# Reading a minibinder interface, one side chain at a time

The target is a bacterial plasmid stabilization protein: MDFRVELSEQAQRDIAGIYDWLESRQAGDAGEHWFIALRTAIASLANLPSRCHLAPENADSPVELRQLLYGRTPHIYRILFAIESDTVQVLHIRHGRRRRIEQHIQP

The starting design is a 69-residue minibinder: NPGRFRITFDADGNVEMEFDGPEKGLAERMLRVFAPPSFSEADIRAIVDAGRATLRFNLNSPDYVIEEH

The site combines an exposed strand with a helical surface. The binder's first strand pairs with the target's strand, binder I7 and F9 making backbone hydrogen bonds to target L7 and V5. Alongside, the binder's first helix lies across target Q12, R13, I15, A16 and Y19, and reaches target F35, R39 and I42.

All structures and binding outcomes here come from computation, not measurement. Each round tests a change against the current lead, the best design so far.

## The paired strand

Round 1. What does I7Q do to binding?

Result: Very little; predicted binding is about the same, and the starting design remains the current lead. Binder I7 rests against target L7 and Q12. Glutamine keeps the backbone pairing and the packing with L7, and hydrogen-bonds to Q12, plausibly an even trade. Binder R29 also adds packing against target D20.

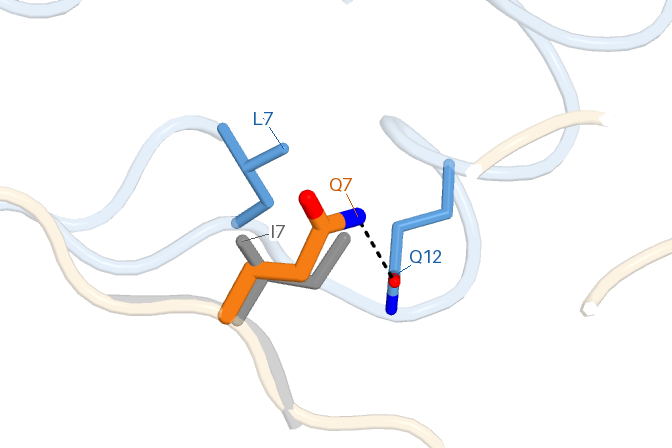
I7Q beside target L7 and Q12, with the old side chain in gray, the new one in orange and target residues in blue. In every panel, a dashed line is a polar contact in that particular model; the text goes by what most predictions agree on, which may be fewer bonds.

Round 2. Does I7F retain less affinity than the current lead?

Result: Yes, it is predicted to retain less, so I7 stays. Phenylalanine preserves both interactions with target L7 but loses target Q12. A rigid ring may be unable to meet both neighbors as isoleucine and glutamine do.

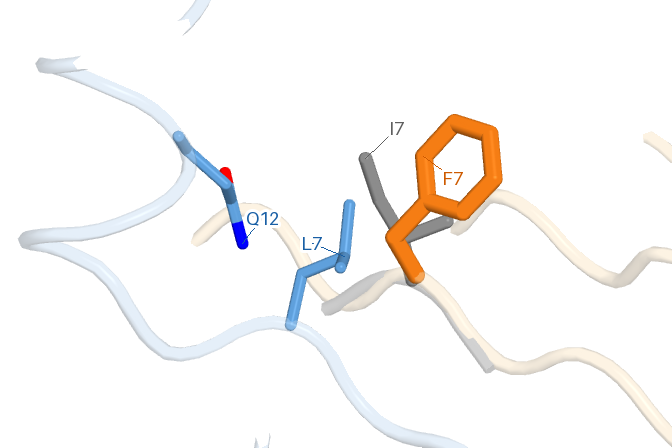
I7F beside target L7 and Q12.

Round 3. True or false: F5S binds less tightly than the current lead.

Result: False; it is predicted to bind more tightly, and F5S is carried forward. Binder F5, early in the first strand, engages target Q12 only through a backbone hydrogen bond. Serine keeps that bond and adds another to Q12.

Elsewhere, binder R29 gains packing with target D20, while binder F9 loses its packing with target V5 and binder E23 its salt bridge to target R13. A small polar group may suit this spot better than a ring with no target surface to cover, though so many shifts leave the cause uncertain.

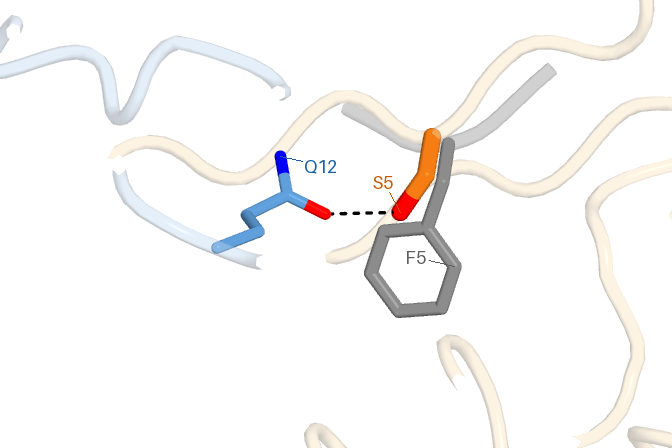
F5S beside target Q12.

## The second helix and the strand's charged neighbors

Round 4. Does A46R sacrifice binding strength?

Result: No, predicted strength improves, and the current lead becomes F5S+A46R. Binder position 46 lies in the second helix, where neither alanine nor arginine makes lasting contact with the target. The extra hydrogen bond from binder S5 to target Q12 even disappears. The contacts do not explain this gain.

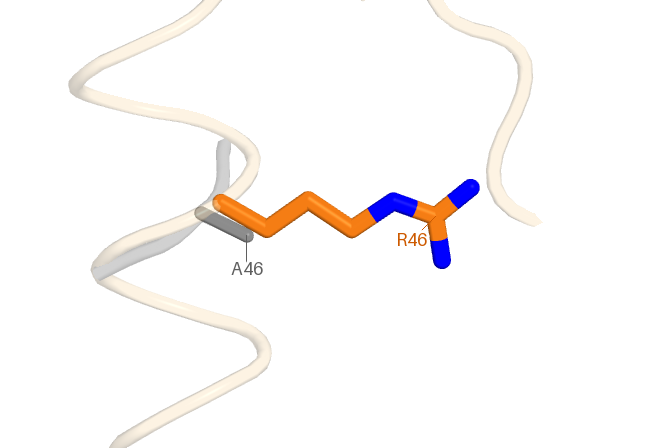
A46R, with no target residue near enough to be drawn.

Round 5. Is R6N likely to harm binding?

Result: No, it is expected to be neutral, and R6 stays. In the current lead, this first-strand arginine forms a salt bridge with target E6 but also sits near the positive charge of target R4. Asparagine only grazes E6. Removing an attraction and a repulsion together probably leaves the balance intact.

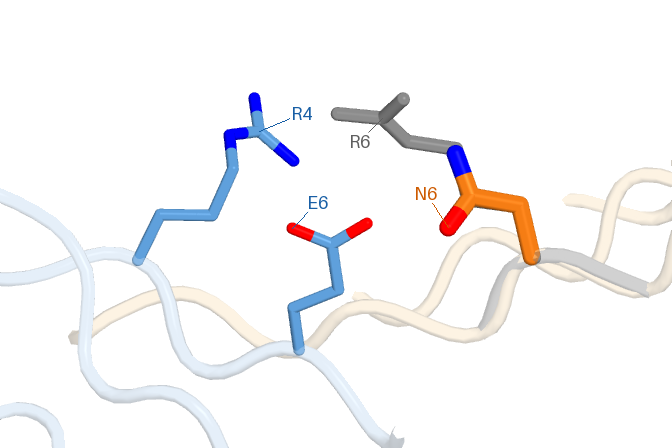
R6N beside target R4 and E6.

## The patch around target L7 and I42

Round 6. Would dropping F34Y mean missing a better binder?

Result: No, drop it; predicted binding declines sharply. Binder F34, on the first helix, nestles among target L7, I15, R39 and I42. Tyrosine keeps the first three and gains a backbone hydrogen bond to R39, but loses I42. Its only addition is a hydroxyl, which suggests that this largely nonpolar pocket has little room for extra length or polarity.

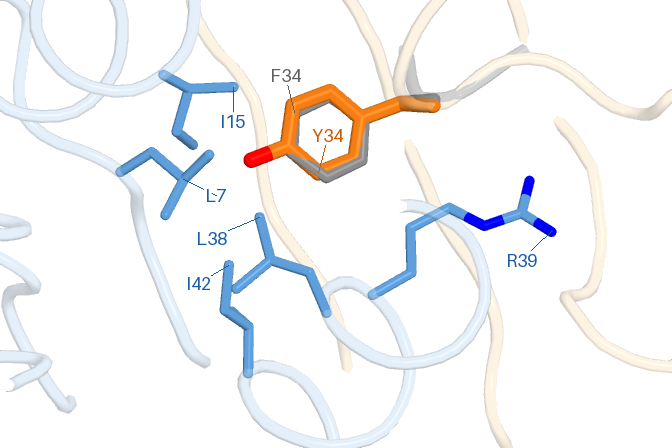
F34Y among target L7, I15, L38, R39 and I42.

Round 7. What consequence does F9T have for binding?

Result: Modelled binding becomes weaker, so F9 stays. Threonine maintains the strand's backbone bond to target V5 and adds packing there, but gives up the ring's contacts with target L7 and I42. It seems too short to reach that hydrophobic patch, and a restored hydrogen bond from binder S5 to target Q12 does not make up the difference.

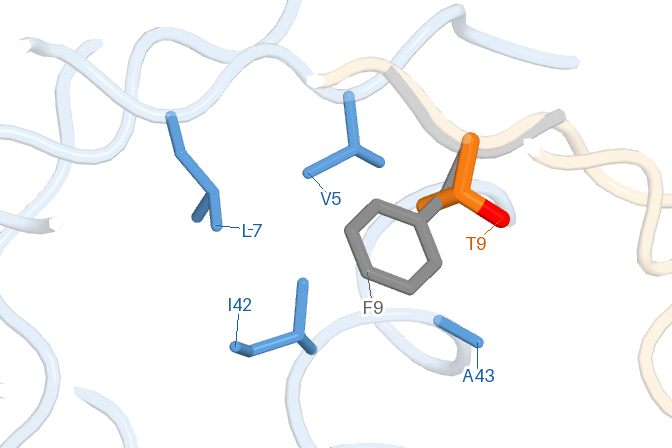
F9T among target V5, L7, I42 and A43.

## The first helix along target Q12 to D20

Round 8. Does R29L retain less affinity than the current lead?

Result: No, computed affinity is about the same, and R29 stays. The arginine lies across target A16, Y19 and D20, forming a salt bridge with D20. Leucine keeps only A16 and Y19. The nonpolar stretch of arginine may be its useful part here, since a salt bridge competing with water often adds little.

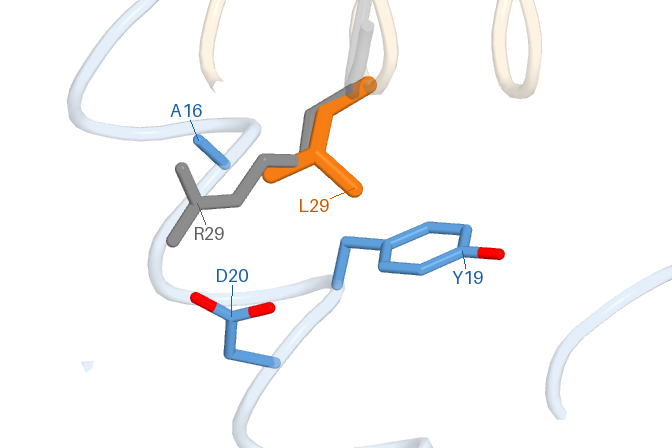
R29L beside target A16, Y19 and D20.

Round 9. True or false: L26A binds less tightly than the current lead.

Result: False; predicted binding is roughly equal, and the change is not adopted. Binder L26 leans on target Q12 and R13, whereas alanine has no stable contact. Leucine's packing against these two polar residues apparently contributes little.

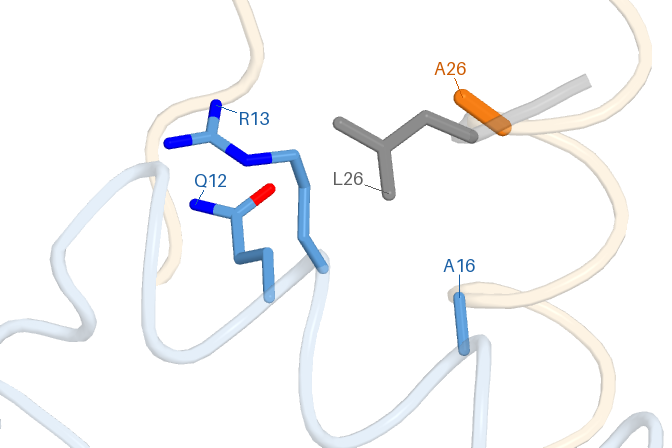
L26A near target Q12, R13 and A16.

## Both ends of the paired strand

Round 10. Does F9Y sacrifice binding strength?

Result: No, predicted strength is preserved, though without a gain F9 stays. Tyrosine retains the backbone bond to target V5 and the contact with target I42, while exchanging target L7 for A43. Binder S5 also regains its extra bond to target Q12. Set beside F9T, this suggests that position 9 needs enough bulk to reach I42, which either ring supplies.

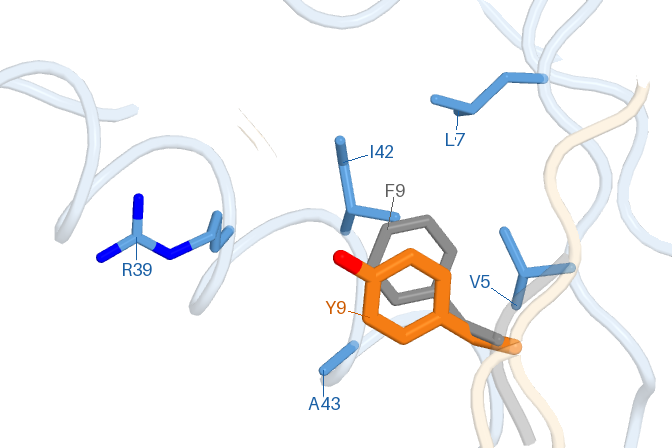
F9Y among target V5, L7, R39, I42 and A43.

Round 11. Is the binder change R4N likely to be harmful?

Result: No, it is predicted to be neutral, and the current lead stands. Binder R4, at the start of the first strand, merely brushes target E9, and asparagine makes no persistent contact. Opposite charges that meet so loosely probably offer little to lose.

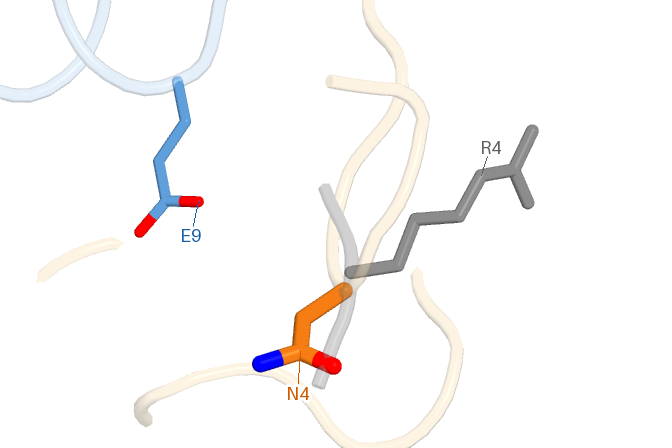
Binder R4N near target E9.

## The first helix's contact face

Round 12. Would leaving out L26F mean missing a better binder?

Result: No, it is predicted to bind about the same, so L26 stays. Phenylalanine keeps target Q12 and trades target R13 for A16, while binder P2 picks up a contact with target E9. There appears to be room for a ring, but no reward for it.

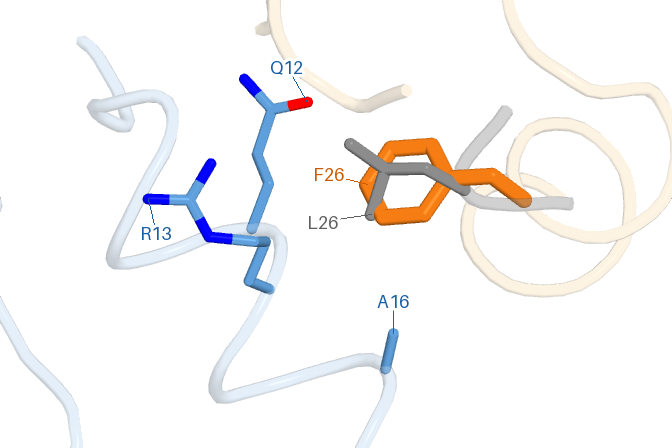
L26F beside target Q12, R13 and A16.

Round 13. How does V33E affect binding?

Result: Predicted binding weakens, and V33 stays. The valine fits against target I15, Y19 and F35, a hydrophobic cluster. Glutamate holds the two rings but loses I15. Binder R32 also slips off target Y19, although binder S5 regains its extra bond to target Q12. The likely cost is moving a carboxylate out of water without a positive partner.

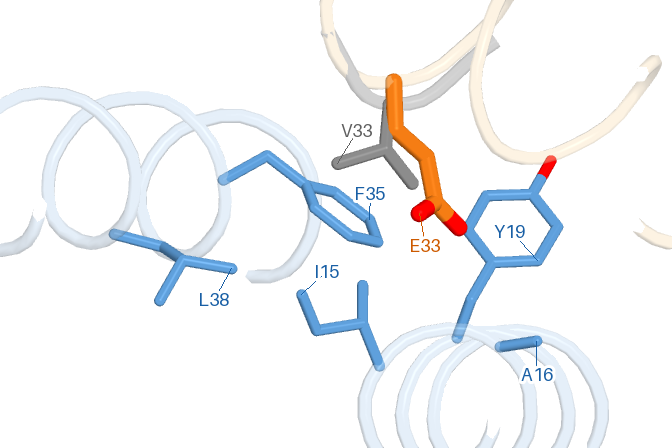
V33E among target I15, A16, Y19, F35 and L38.

## Around the rim of the site

Round 14. Does G13N retain less affinity than the current lead?

Result: No, modelled affinity is similar, and G13 stays. This glycine in the binder's second strand has no regular partner on the target, and asparagine only just reaches target A43. So light a touch is presumably too little to matter.

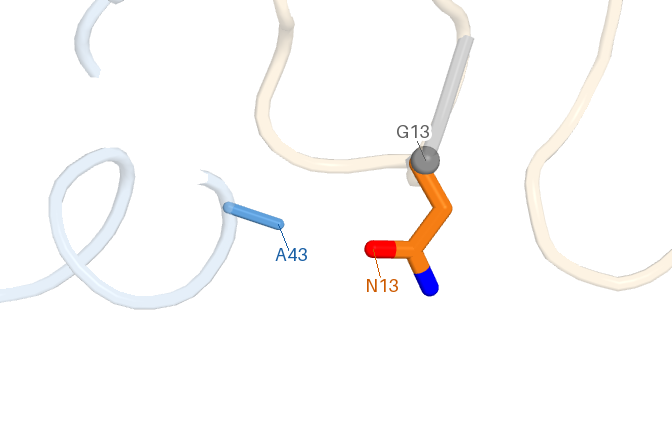
G13N near target A43.

Round 15. True or false: L26E binds less tightly than the current lead.

Result: False; computed binding is roughly equal, leaving the current lead unchanged. Glutamate gives up leucine's contacts with target Q12 and R13, and forms no lasting salt bridge with that arginine. Further along the first helix, binder F34 gains contact with target L38. The charge that is costly at position 33 is tolerated here, perhaps because it can stay in water.

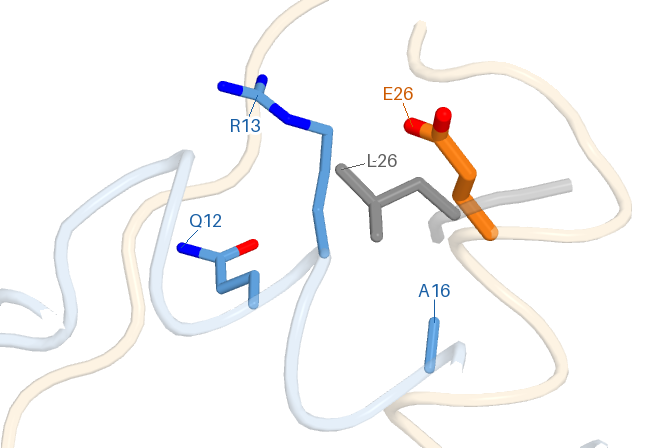
L26E near target Q12, R13 and A16.

Round 16. Does A11S give up binding strength?

Result: No, strength is expected to hold level, and A11 stays. In the loop after the first strand, binder A11 touches target D2. Serine keeps the contact and adds a hydrogen bond to D2. That bond may simply replace ones both groups would otherwise make with water.

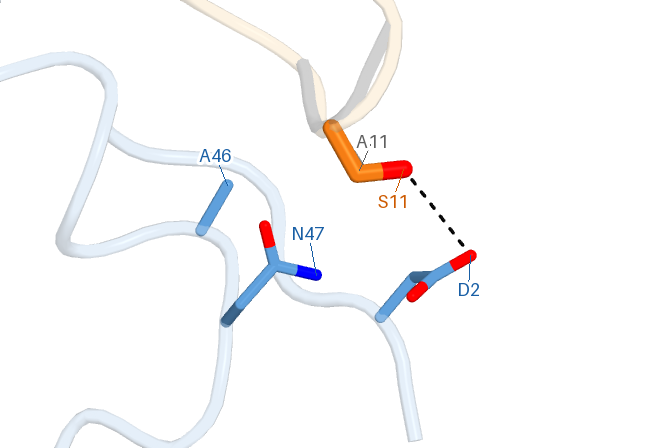
A11S near target D2, A46 and N47.

Round 17. Is L26N likely to hurt binding?

Result: No, the prediction is neutral, and L26 stays. Where leucine presses against target Q12 and R13, asparagine only skims them and target A16. With small, aromatic, acidic and neutral polar replacements all faring alike, this helix position seems to carry little of the interface.

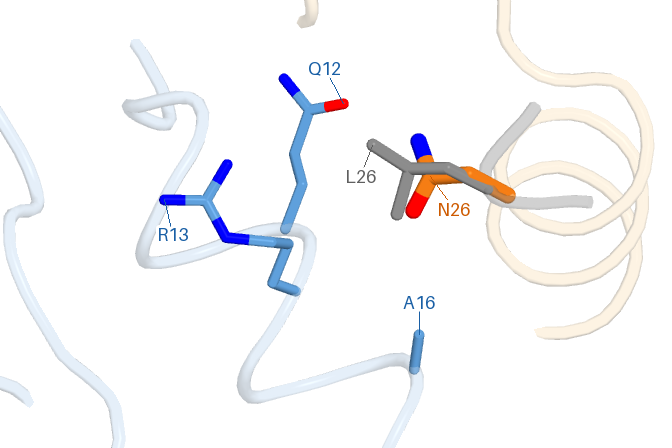
L26N near target Q12, R13 and A16.

Round 18. Would passing over D10L mean missing a better binder?

Result: No, modelled binding is about the same, so D10 stays. At the end of the first strand, the aspartate has only glancing contact with target F3 and A46. Leucine settles against target R4 instead. Covering part of a flexible, charged side chain probably earns less than filling a hydrophobic pocket.

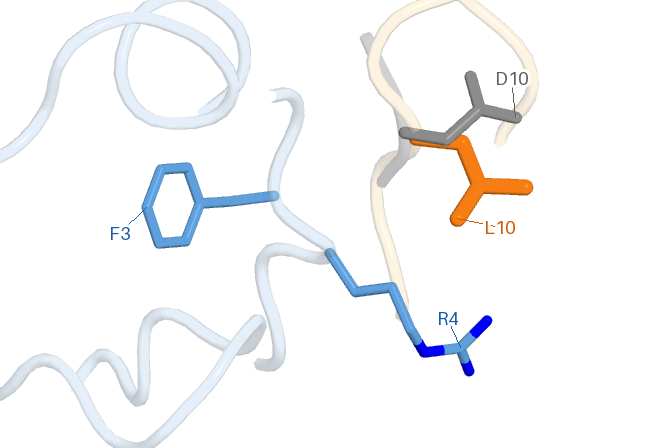
D10L beside target F3 and R4.

Round 19. What does R32I do to binding?

Result: Predicted binding is essentially unchanged, and R32 stays. Both arginine and isoleucine at this first-helix position lie against target Y19. The ring appears to accept either hydrocarbon surface, with no need for the positive charge.

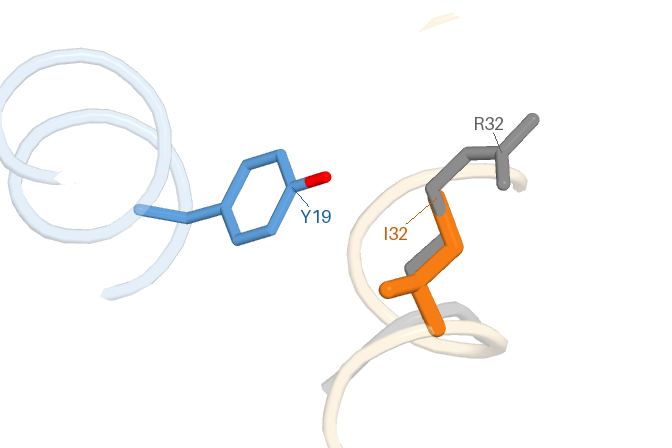
R32I beside target Y19.

## The whole interface

The best design is F5S+A46R, which is predicted to bind far better than the starting design.

Its sequence is: NPGRSRITFDADGNVEMEFDGPEKGLAERMLRVFAPPSFSEADIRRIVDAGRATLRFNLNSPDYVIEEH

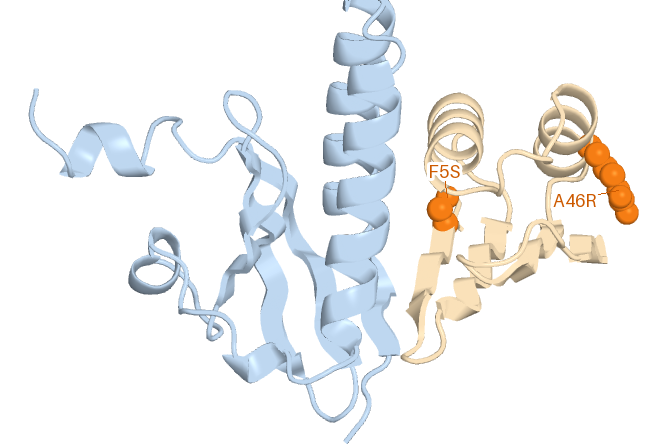
The whole final complex, with the target in pale blue, the binder in pale orange and the changed side chains, binder S5 and R46, as orange spheres.

The predictions favor a binder that pairs a strand with target V5 and L7 and covers the neighboring hydrophobic surface with well-fitted side chains. Binder position 34 prefers phenylalanine against target L7, I15, R39 and I42. Position 9 wants a ring that reaches target I42, either phenylalanine or tyrosine. Position 33 suits nonpolar valine against target I15, Y19 and F35, and position 7 accepts isoleucine or glutamine, each touching target L7 and Q12. Binder T8 and M30 also make contacts, but their preferences are untested.

Serine is favored over phenylalanine at binder position 5, and arginine over alanine at 46, the latter for reasons the contacts do not reveal. Position 26 is broadly tolerant, and the single alternatives tried at 4, 6, 10, 11, 13, 29 and 32 make little predicted difference.

The changes to avoid are a bulky ring at binder position 7, a short polar side chain at 9, a negative charge at 33 and, above all, tyrosine at 34. On this target, the predictions favor preserving the hydrophobic fit over adding contacts at the rim.